A largely helical surface that mixes exposed hydrocarbon with charged side chains poses a double problem: a binder must cover the nonpolar groups without stripping water from polar ones that it cannot pair. Such a site is found on the target here, a Rap1a immunity protein domain-containing protein from Sphingomonas, and the binder is a nanobody of 118 residues. All structures and outcomes below come from computational prediction and assessment of the interface, not from measurement.

Target sequence: MKTILMAVALTVTLASPANAAMDVNTFLTKVAALKAKGMRALFSSDIGLLKREAGAAVTQIDAEKKARAKAGQPPLYCSPEGKKMSSDEMIAGLQEIPAAQRGMSLKDGFLRVIARRNPCP

Starting nanobody: QVQLQESGGGLVQAGGSLRLSCAASAADIRGYFMGWYRQAPGKERAAAAAANSDGTTYAADSVKGRFTISRDNAKNTVYLQMNSLKPEDTAVYYCAALLTRNSLNFYWGQGTQVTVSS

Backbone model:
Amino acid sequence: MKTILMAVALTVTLASPANAAMDVNTFLTKVAALKAKGMRALFSSDIGLLKREAGAAVTQIDAEKKARAKAGQPPLYCSPEGKKMSSDEMIAGLQEIPAAQRGMSLKDGFLRVIARRNPCP
Amino acid sequence: QVQLQESGGGLVQAGGSLRLSCAASAADIRGYFMGWYRQAPGKERAAAAAANSDGTTYAADSVKGRFTISRDNAKNTVYLQMNSLKPEDTAVYYCAALLTRNSLNFYWGQGTQVTVSS
């Protein structure tokens, strides 16, 4: 009776080159910091950063939606065509996420907010 | 969402003056920080001036004393008075708005060209 243990060298390639994706906590922290700057927030580079990160999150959600539809999988949310959530609504929804869970990616945070407000029948 | 339309640009000799206007629509500017950016040829976009609805203003050091931002909330319009113009002030000037409640509601217009000749 003998057991042969094959050591599998798992090379964990941190395949996240574009996955330095902002998490929900960092996004909300930077939004609050911009708000605290008052009118000088107009000149902060963080506006561009936060808009790019939000845009990337929306693009990833749209890509996942299309991939699920193509694969015949049930959708993660059901919204009317052309419906858009305001940035105020999105920020408020992210703030409802418990602080302990805000380590999730911004994409996952956005999806949670969208899905909660647009459930499937 | 606010829409912004700049006007008042043109060609002016050094030492001259121009007044830029930014007419806003679809939203009341009292909810926004209002400002002006400029982009000179081959350079990055730079801040010129900003105004809060409470009457406080900011001007970049390069234009302080020469440029004055003002707002007319009743006309939903923002102005940039540009005096003592220099060739270095040649740029496209953009009006911008940032919602005071939300740092992601940032809007700008199409821009108006200012050309200052020697």

Numbering runs sequentially along each chain, without an antibody scheme. Each mutant is made from, and compared with, the best design so far, called the incumbent.

From what the model says, Leu98→Tyr with Arg101→Glu, both in CDR3, likely diminishes binding greatly. Leu98 originally rests against the target's Ala41, Leu42 and Ile47, while Arg101 grazes its Lys35. The mutant cannot be placed reliably, so crowding by the phenol ring and the charge reversal both remain possible causes.

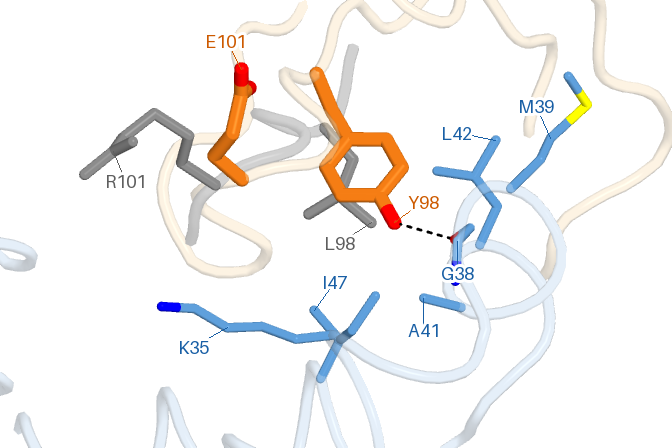
Leu98→Tyr and Arg101→Glu are shown with old side chains in gray, new ones in orange, and target residues, including Lys35, Leu42 and Ile47, in blue. These views use one predicted model apiece and draw its polar contacts as dashes; the discussion ignores those that don't recur across predictions.

Ala50→Leu in CDR2 with Ser103→Tyr in CDR3 makes predicted binding much weaker. The two small residues lie against the target's Met39 and Leu34, respectively, and no convincing complex emerges once both are enlarged. One or both sites may lack room.

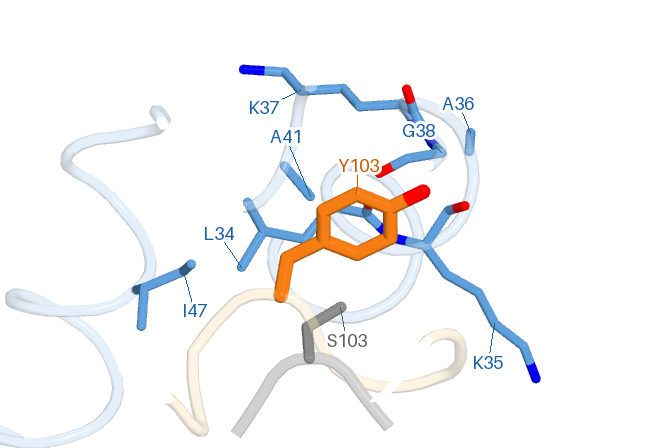
Ser103→Tyr is overlaid on the earlier pose, near target Leu34, Lys35 and Gly38.

Against the target, the form with Thr100→Leu and Ser103→Gly in CDR3 is predicted to perform better than the incumbent. Thr100 only skims the target's Lys35, whereas leucine packs against Lys35 and Gly38. Gly103 trades serine's contact with target Leu34 for a backbone hydrogen bond to Asp88. The backbones of binder Arg101 and Asn102 also gain bonds to target Lys35, although binder Tyr58 and Leu98 lose some packing. Added hydrocarbon and glycine's flexibility may together reseat the loop. Both swaps are carried forward.

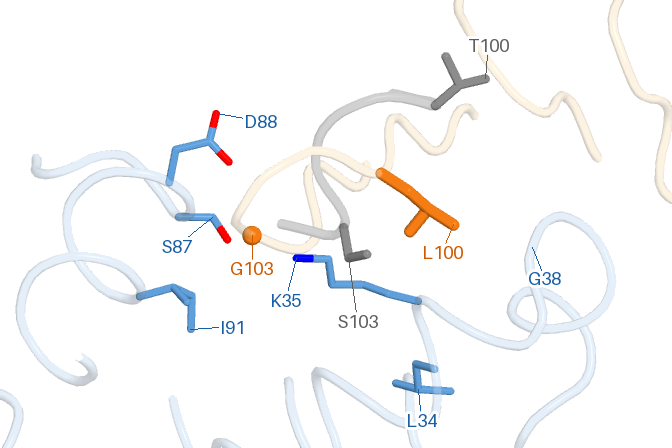
Ser103→Gly and Thr100→Leu appear near target Lys35, Gly38 and Asp88, with the old binder laid onto the new pose.

The model suggests that Phe33→Tyr in CDR1 with Tyr58→Lys in CDR2 enhances binding. Either ring at position 33 covers the target's Gly38 and Met39. Lys58 keeps tyrosine's contact with target Phe43 but loses that with Arg40. These contacts do not explain the gain, and neither swap can be credited alone. This mutant becomes the incumbent.

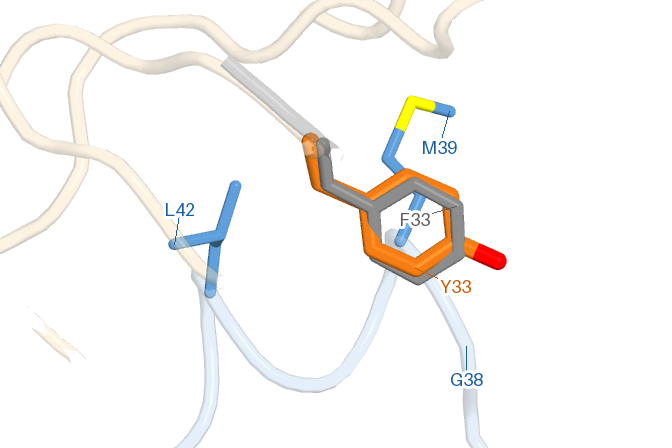
Phe33→Tyr is shown beside target Gly38, Met39 and Leu42.

Thr57→Tyr in CDR2 with Leu100→Asn makes modelled binding weaker. Position 57 stays at the fringe of the target's Met39, but Asn100 finds no lasting partner where leucine covered its Gly38. Some contacts form elsewhere, yet binder Asn102 and Gly103 lose their backbone bonds to target Asp88. A nonpolar side chain at 100 may help hold the loop in place.

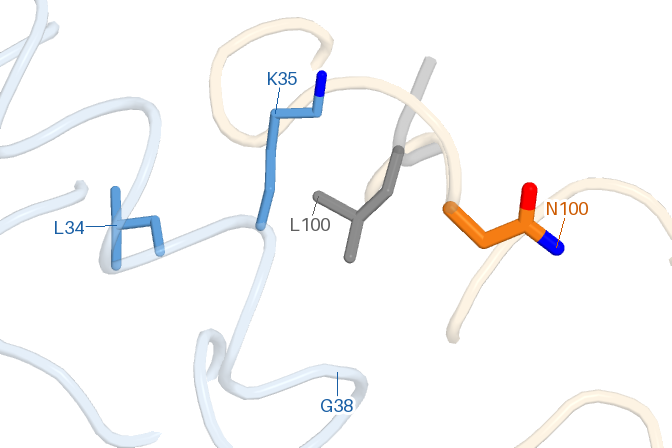
Leu100→Asn is shown with target Leu34, Lys35 and Gly38.

The form carrying Asn102→Asp and Leu104→Glu in CDR3 is expected to perform far worse than the incumbent. Asn102 hydrogen-bonds to the target's Lys35 and Asp88, and Leu104 nestles among its Val31, Leu34 and Leu50. No dependable pose results, plausibly because one new carboxylate would face an acid and the other would be buried in hydrocarbon.

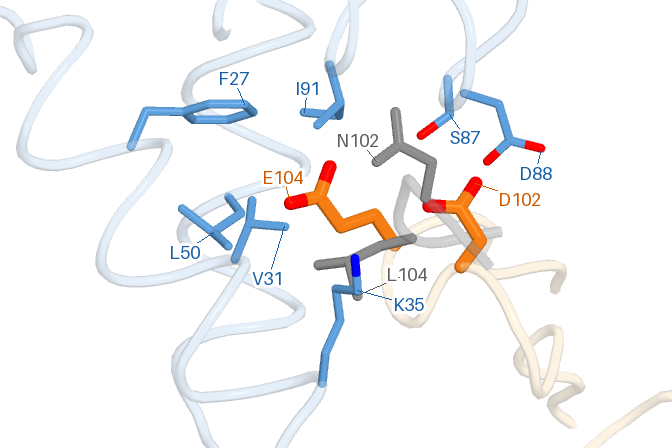
Asn102→Asp and Leu104→Glu are superposed on the earlier pose, with target Val31, Leu50 and Asp88.

According to the model, Gly103→Arg alone likely diminishes binding sharply. Arginine touches the target's Asp88, but glycine's backbone bond to that residue disappears. Binder Arg101 also loses the salt bridge to Asp88 that it makes in the incumbent, along with its backbone bond to target Lys35. Loop geometry appears to matter more here than an additional complementary charge.

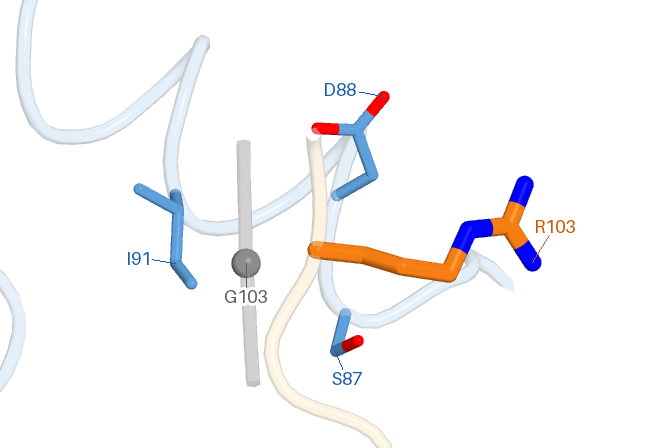
Gly103→Arg is shown beside target Ser87, Asp88 and Ile91.

Asn105→Leu with Phe106→Asp, both in CDR3, makes computed binding weaker. Position 105 exchanges a hydrogen bond to the target's Asp88 for packing against its Ile47 and Lys51. Phe106 covers those two residues and target Leu42, whereas aspartate scarcely reaches Lys51. The new leucine seemingly cannot repay the loss of both a ring and a polar bond.

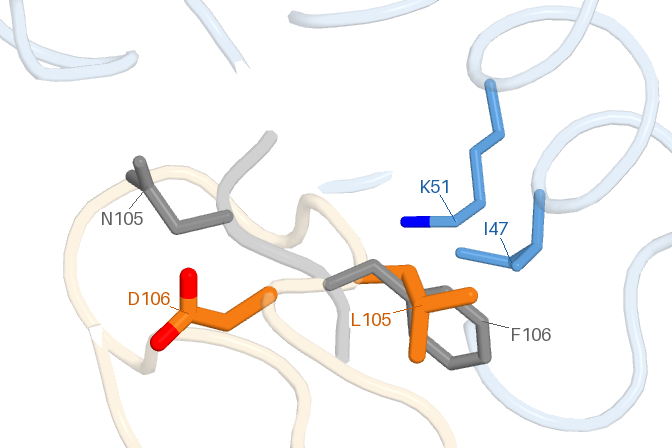
Asn105→Leu and Phe106→Asp appear with target Ile47 and Lys51, the old binder laid onto the new pose.

Against the target, the Gly103→Tyr and Leu104→Ala mutant is predicted to fare far worse than the incumbent. Tyrosine spreads over the target's Leu34, Lys35, Gly38 and Ala41 but forfeits the backbone bond to Asp88. Ala104 loses both the packing on target Val31, Leu34 and Leu50 and a backbone bond to Ser87. Broad new contact apparently does not replace these anchors.

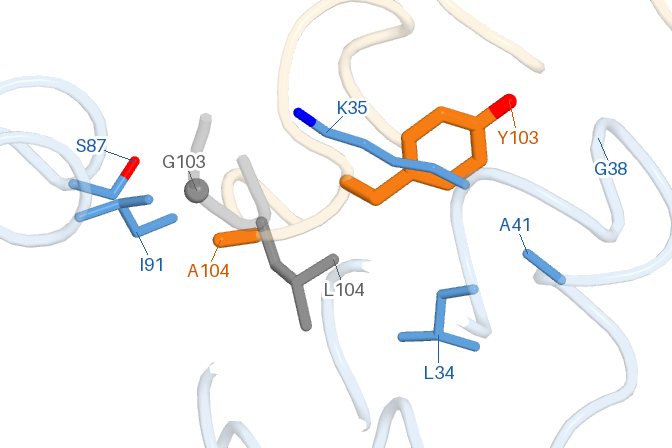
Gly103→Tyr and Leu104→Ala appear near target Leu34, Ser87 and Ile91, with the old binder superposed on the new pose.

From what the model says, Asn52→Phe in CDR2 with Leu98→Gly likely diminishes binding severely. Asn52 only brushes the target's Met39, while Leu98 leans on its Leu42. The mutant's position on the target is uncertain; the ring may be too bulky, or glycine may leave a cavity and loosen CDR3.

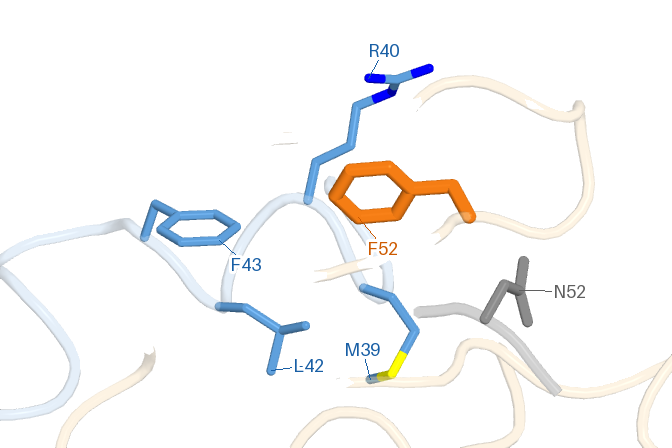
Asn52→Phe is shown with target Met39, Arg40, Leu42 and Phe43.

Thr57→Leu makes predicted binding weaker. Threonine's marginal contact with the target's Met39 fades, and binder Asn52 packs there instead. So small a change does not readily explain the result, though threonine's preference for extended backbone may help support CDR2.

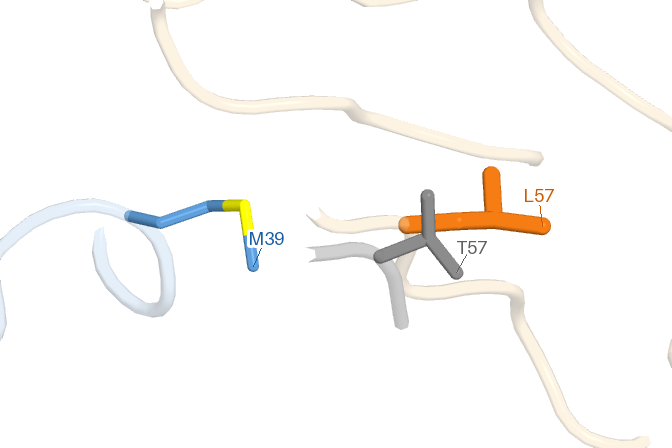
Thr57→Leu is shown beside target Met39.

The form with Gly35→Leu in CDR1 and Leu100→Asp performs far worse than the incumbent in the model. Gly35 lies just within reach of the target's Leu42, and Leu100 covers its Gly38. No trustworthy complex is obtained, perhaps because leucine crowds a tight space or aspartate is costly to remove from water.

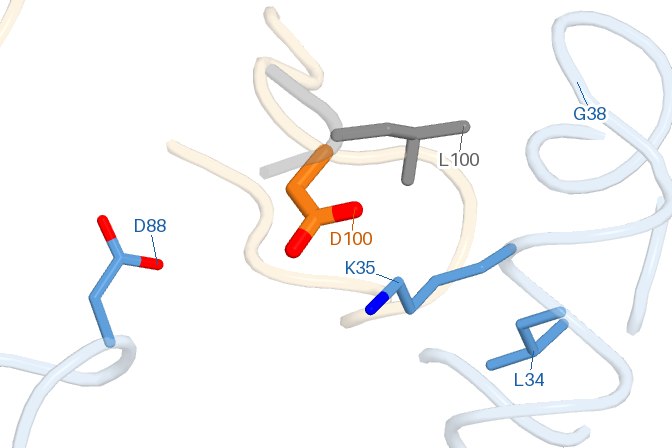
Leu100→Asp is overlaid on the earlier pose, near target Lys35, Gly38 and Asp88.

The model indicates that Tyr33→Arg with Arg101→Met likely diminishes binding greatly. The swaps remove both the ring over the target's Gly38 and Met39 and the charge that pairs with its Asp88. Either loss could matter, and the mutant yields no settled pose to distinguish them.

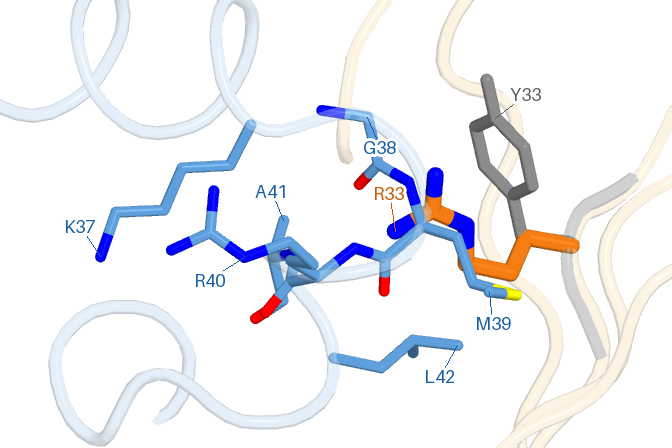
Tyr33→Arg is laid onto the earlier pose, with target Gly38, Met39 and Arg40.

Tyr33→Ser with Ala50→Tyr is expected to make binding much weaker. Ala50 fits against the target's Met39, Leu42 and Phe43, next to the surface that Tyr33 covers. The model cannot place this mutant with assurance. Both enlargements of Ala50 share that fate, which suggests limited space, although each comes with another swap.

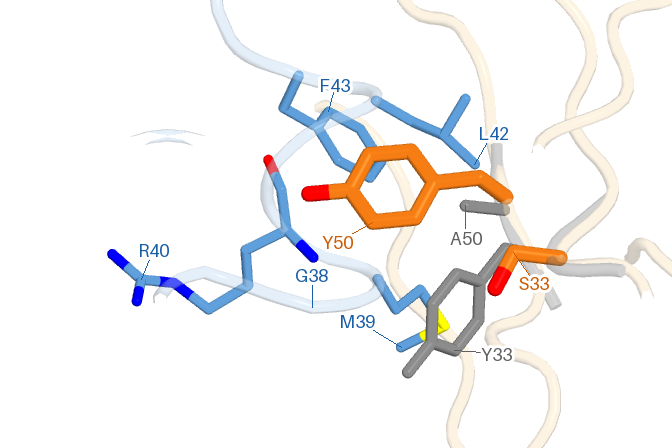
Ala50→Tyr and Tyr33→Ser are superposed on the earlier pose, near target Met39, Leu42 and Phe43.

Against the target, the Leu100→Phe form is predicted to perform on a par with the incumbent. The ring extends contact from the target's Gly38 to its Leu34, Lys35 and Ala41. The position seems to accept either hydrophobic side chain without rewarding the extra area, and leucine is retained.

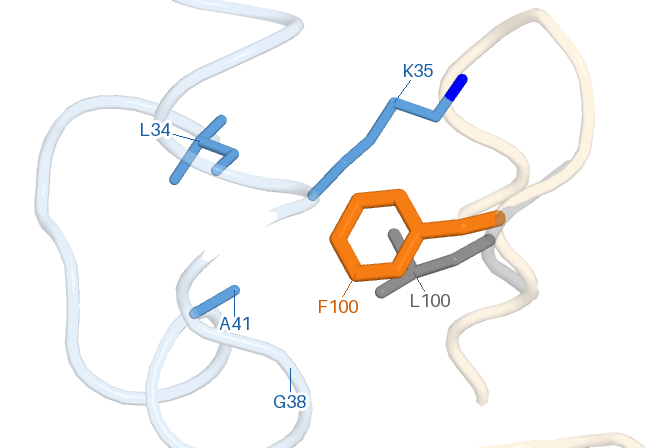
Leu100→Phe is shown with target Leu34, Lys35, Gly38 and Ala41.

By the model's account, Tyr33→Ala with Phe106→Leu likely diminishes binding. Ala33 still meets the target's Met39 but leaves its Gly38, and Leu106 merely grazes its Leu42 and Ile47. Both replacements are nonpolar, so reduced size and altered shape are the probable cost.

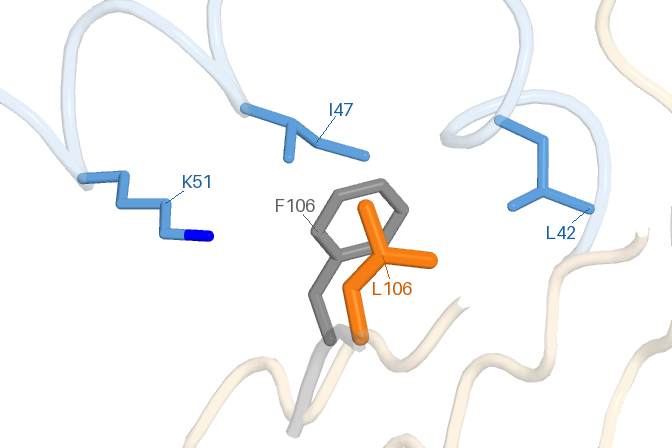
Phe106→Leu is shown beside target Leu42, Ile47 and Lys51.

Tyr33→Leu with Arg101→Gln makes computed binding weaker. Like alanine, Leu33 keeps the target's Met39 and loses Gly38, suggesting that a flat ring better covers the helix where glycine leaves it exposed. Gln101 preserves the backbone bond to target Lys35 but gives up the packing and salt bridge with Asp88. The two effects cannot be separated.

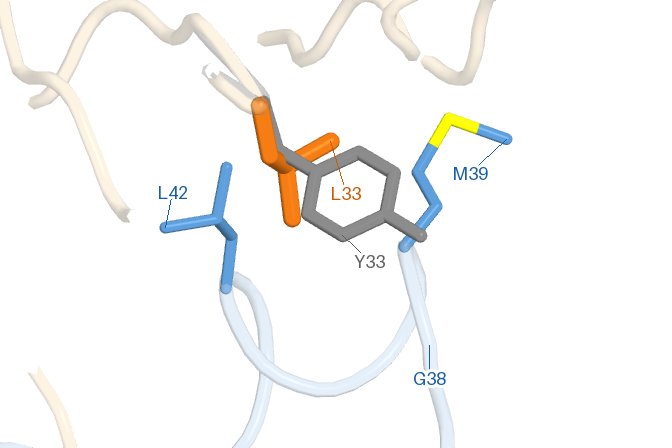
Tyr33→Leu is shown with target Gly38, Met39 and Leu42.

The Leu104→Ile form is predicted to perform better than the incumbent. Isoleucine retains packing on the target's Val31 and Leu34 and the backbone bond to Ser87, while releasing Leu50. Binder Leu98 also regains contact with target Ala41. Branching nearer the backbone may seat the loop more favorably, though the contacts alone do not establish this. The swap is kept.

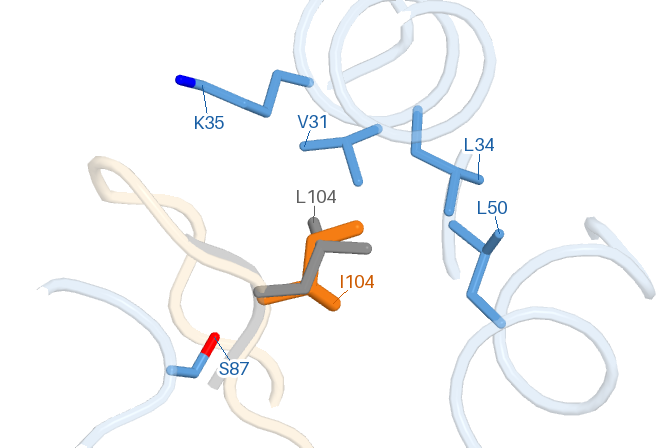
Leu104→Ile is shown among target Val31, Leu34, Leu50 and Ser87.

The best design overall thus carries Phe33→Tyr, Tyr58→Lys, Thr100→Leu, Ser103→Gly and Leu104→Ile. Its predicted binding is far better than that of the starting nanobody, and its interface is modelled with moderate confidence.

Final sequence: QVQLQESGGGLVQAGGSLRLSCAASAADIRGYYMGWYRQAPGKERAAAAAANSDGTTKAADSVKGRFTISRDNAKNTVYLQMNSLKPEDTAVYYCAALLLRNGINFYWGQGTQVTVSS

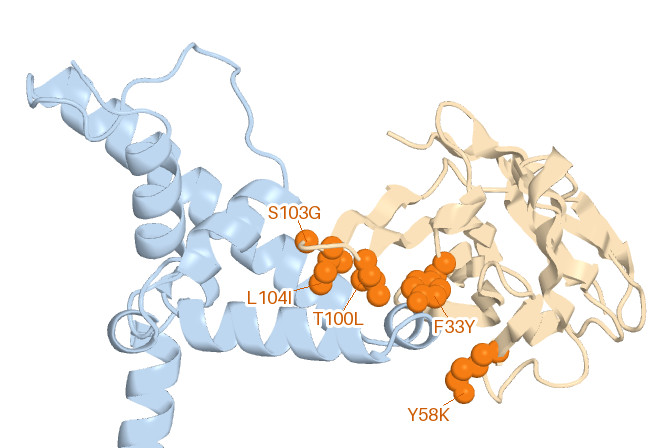
The whole final complex shows the target in pale blue and the binder in pale orange, with side chains that differ from the start as orange spheres.

For this target, the predictions favor fitted nonpolar side chains around a CDR3 held by backbone hydrogen bonds. Binder Arg101, Asn102, Gly103 and Ile104 supply those bonds to the target's Lys35, Ser87 and Asp88. Single swaps support glycine at 103, isoleucine at 104, either leucine or phenylalanine at 100, and threonine at 57. Paired swaps point, less directly, to aromatic rings at binder positions 33 and 106, leucine at 98, and small residues at 35 and 50. The binder's Tyr37, which hydrogen-bonds to the backbone of target Leu42, and its Ala47 and Lys58, which meet target Phe43, complete the interface. The predictions disfavor bulk at the small positions, trimming of the rings, and the acidic CDR3 swaps tried here, and they suggest that extra contact is of little use when it costs the loop its backbone bonds.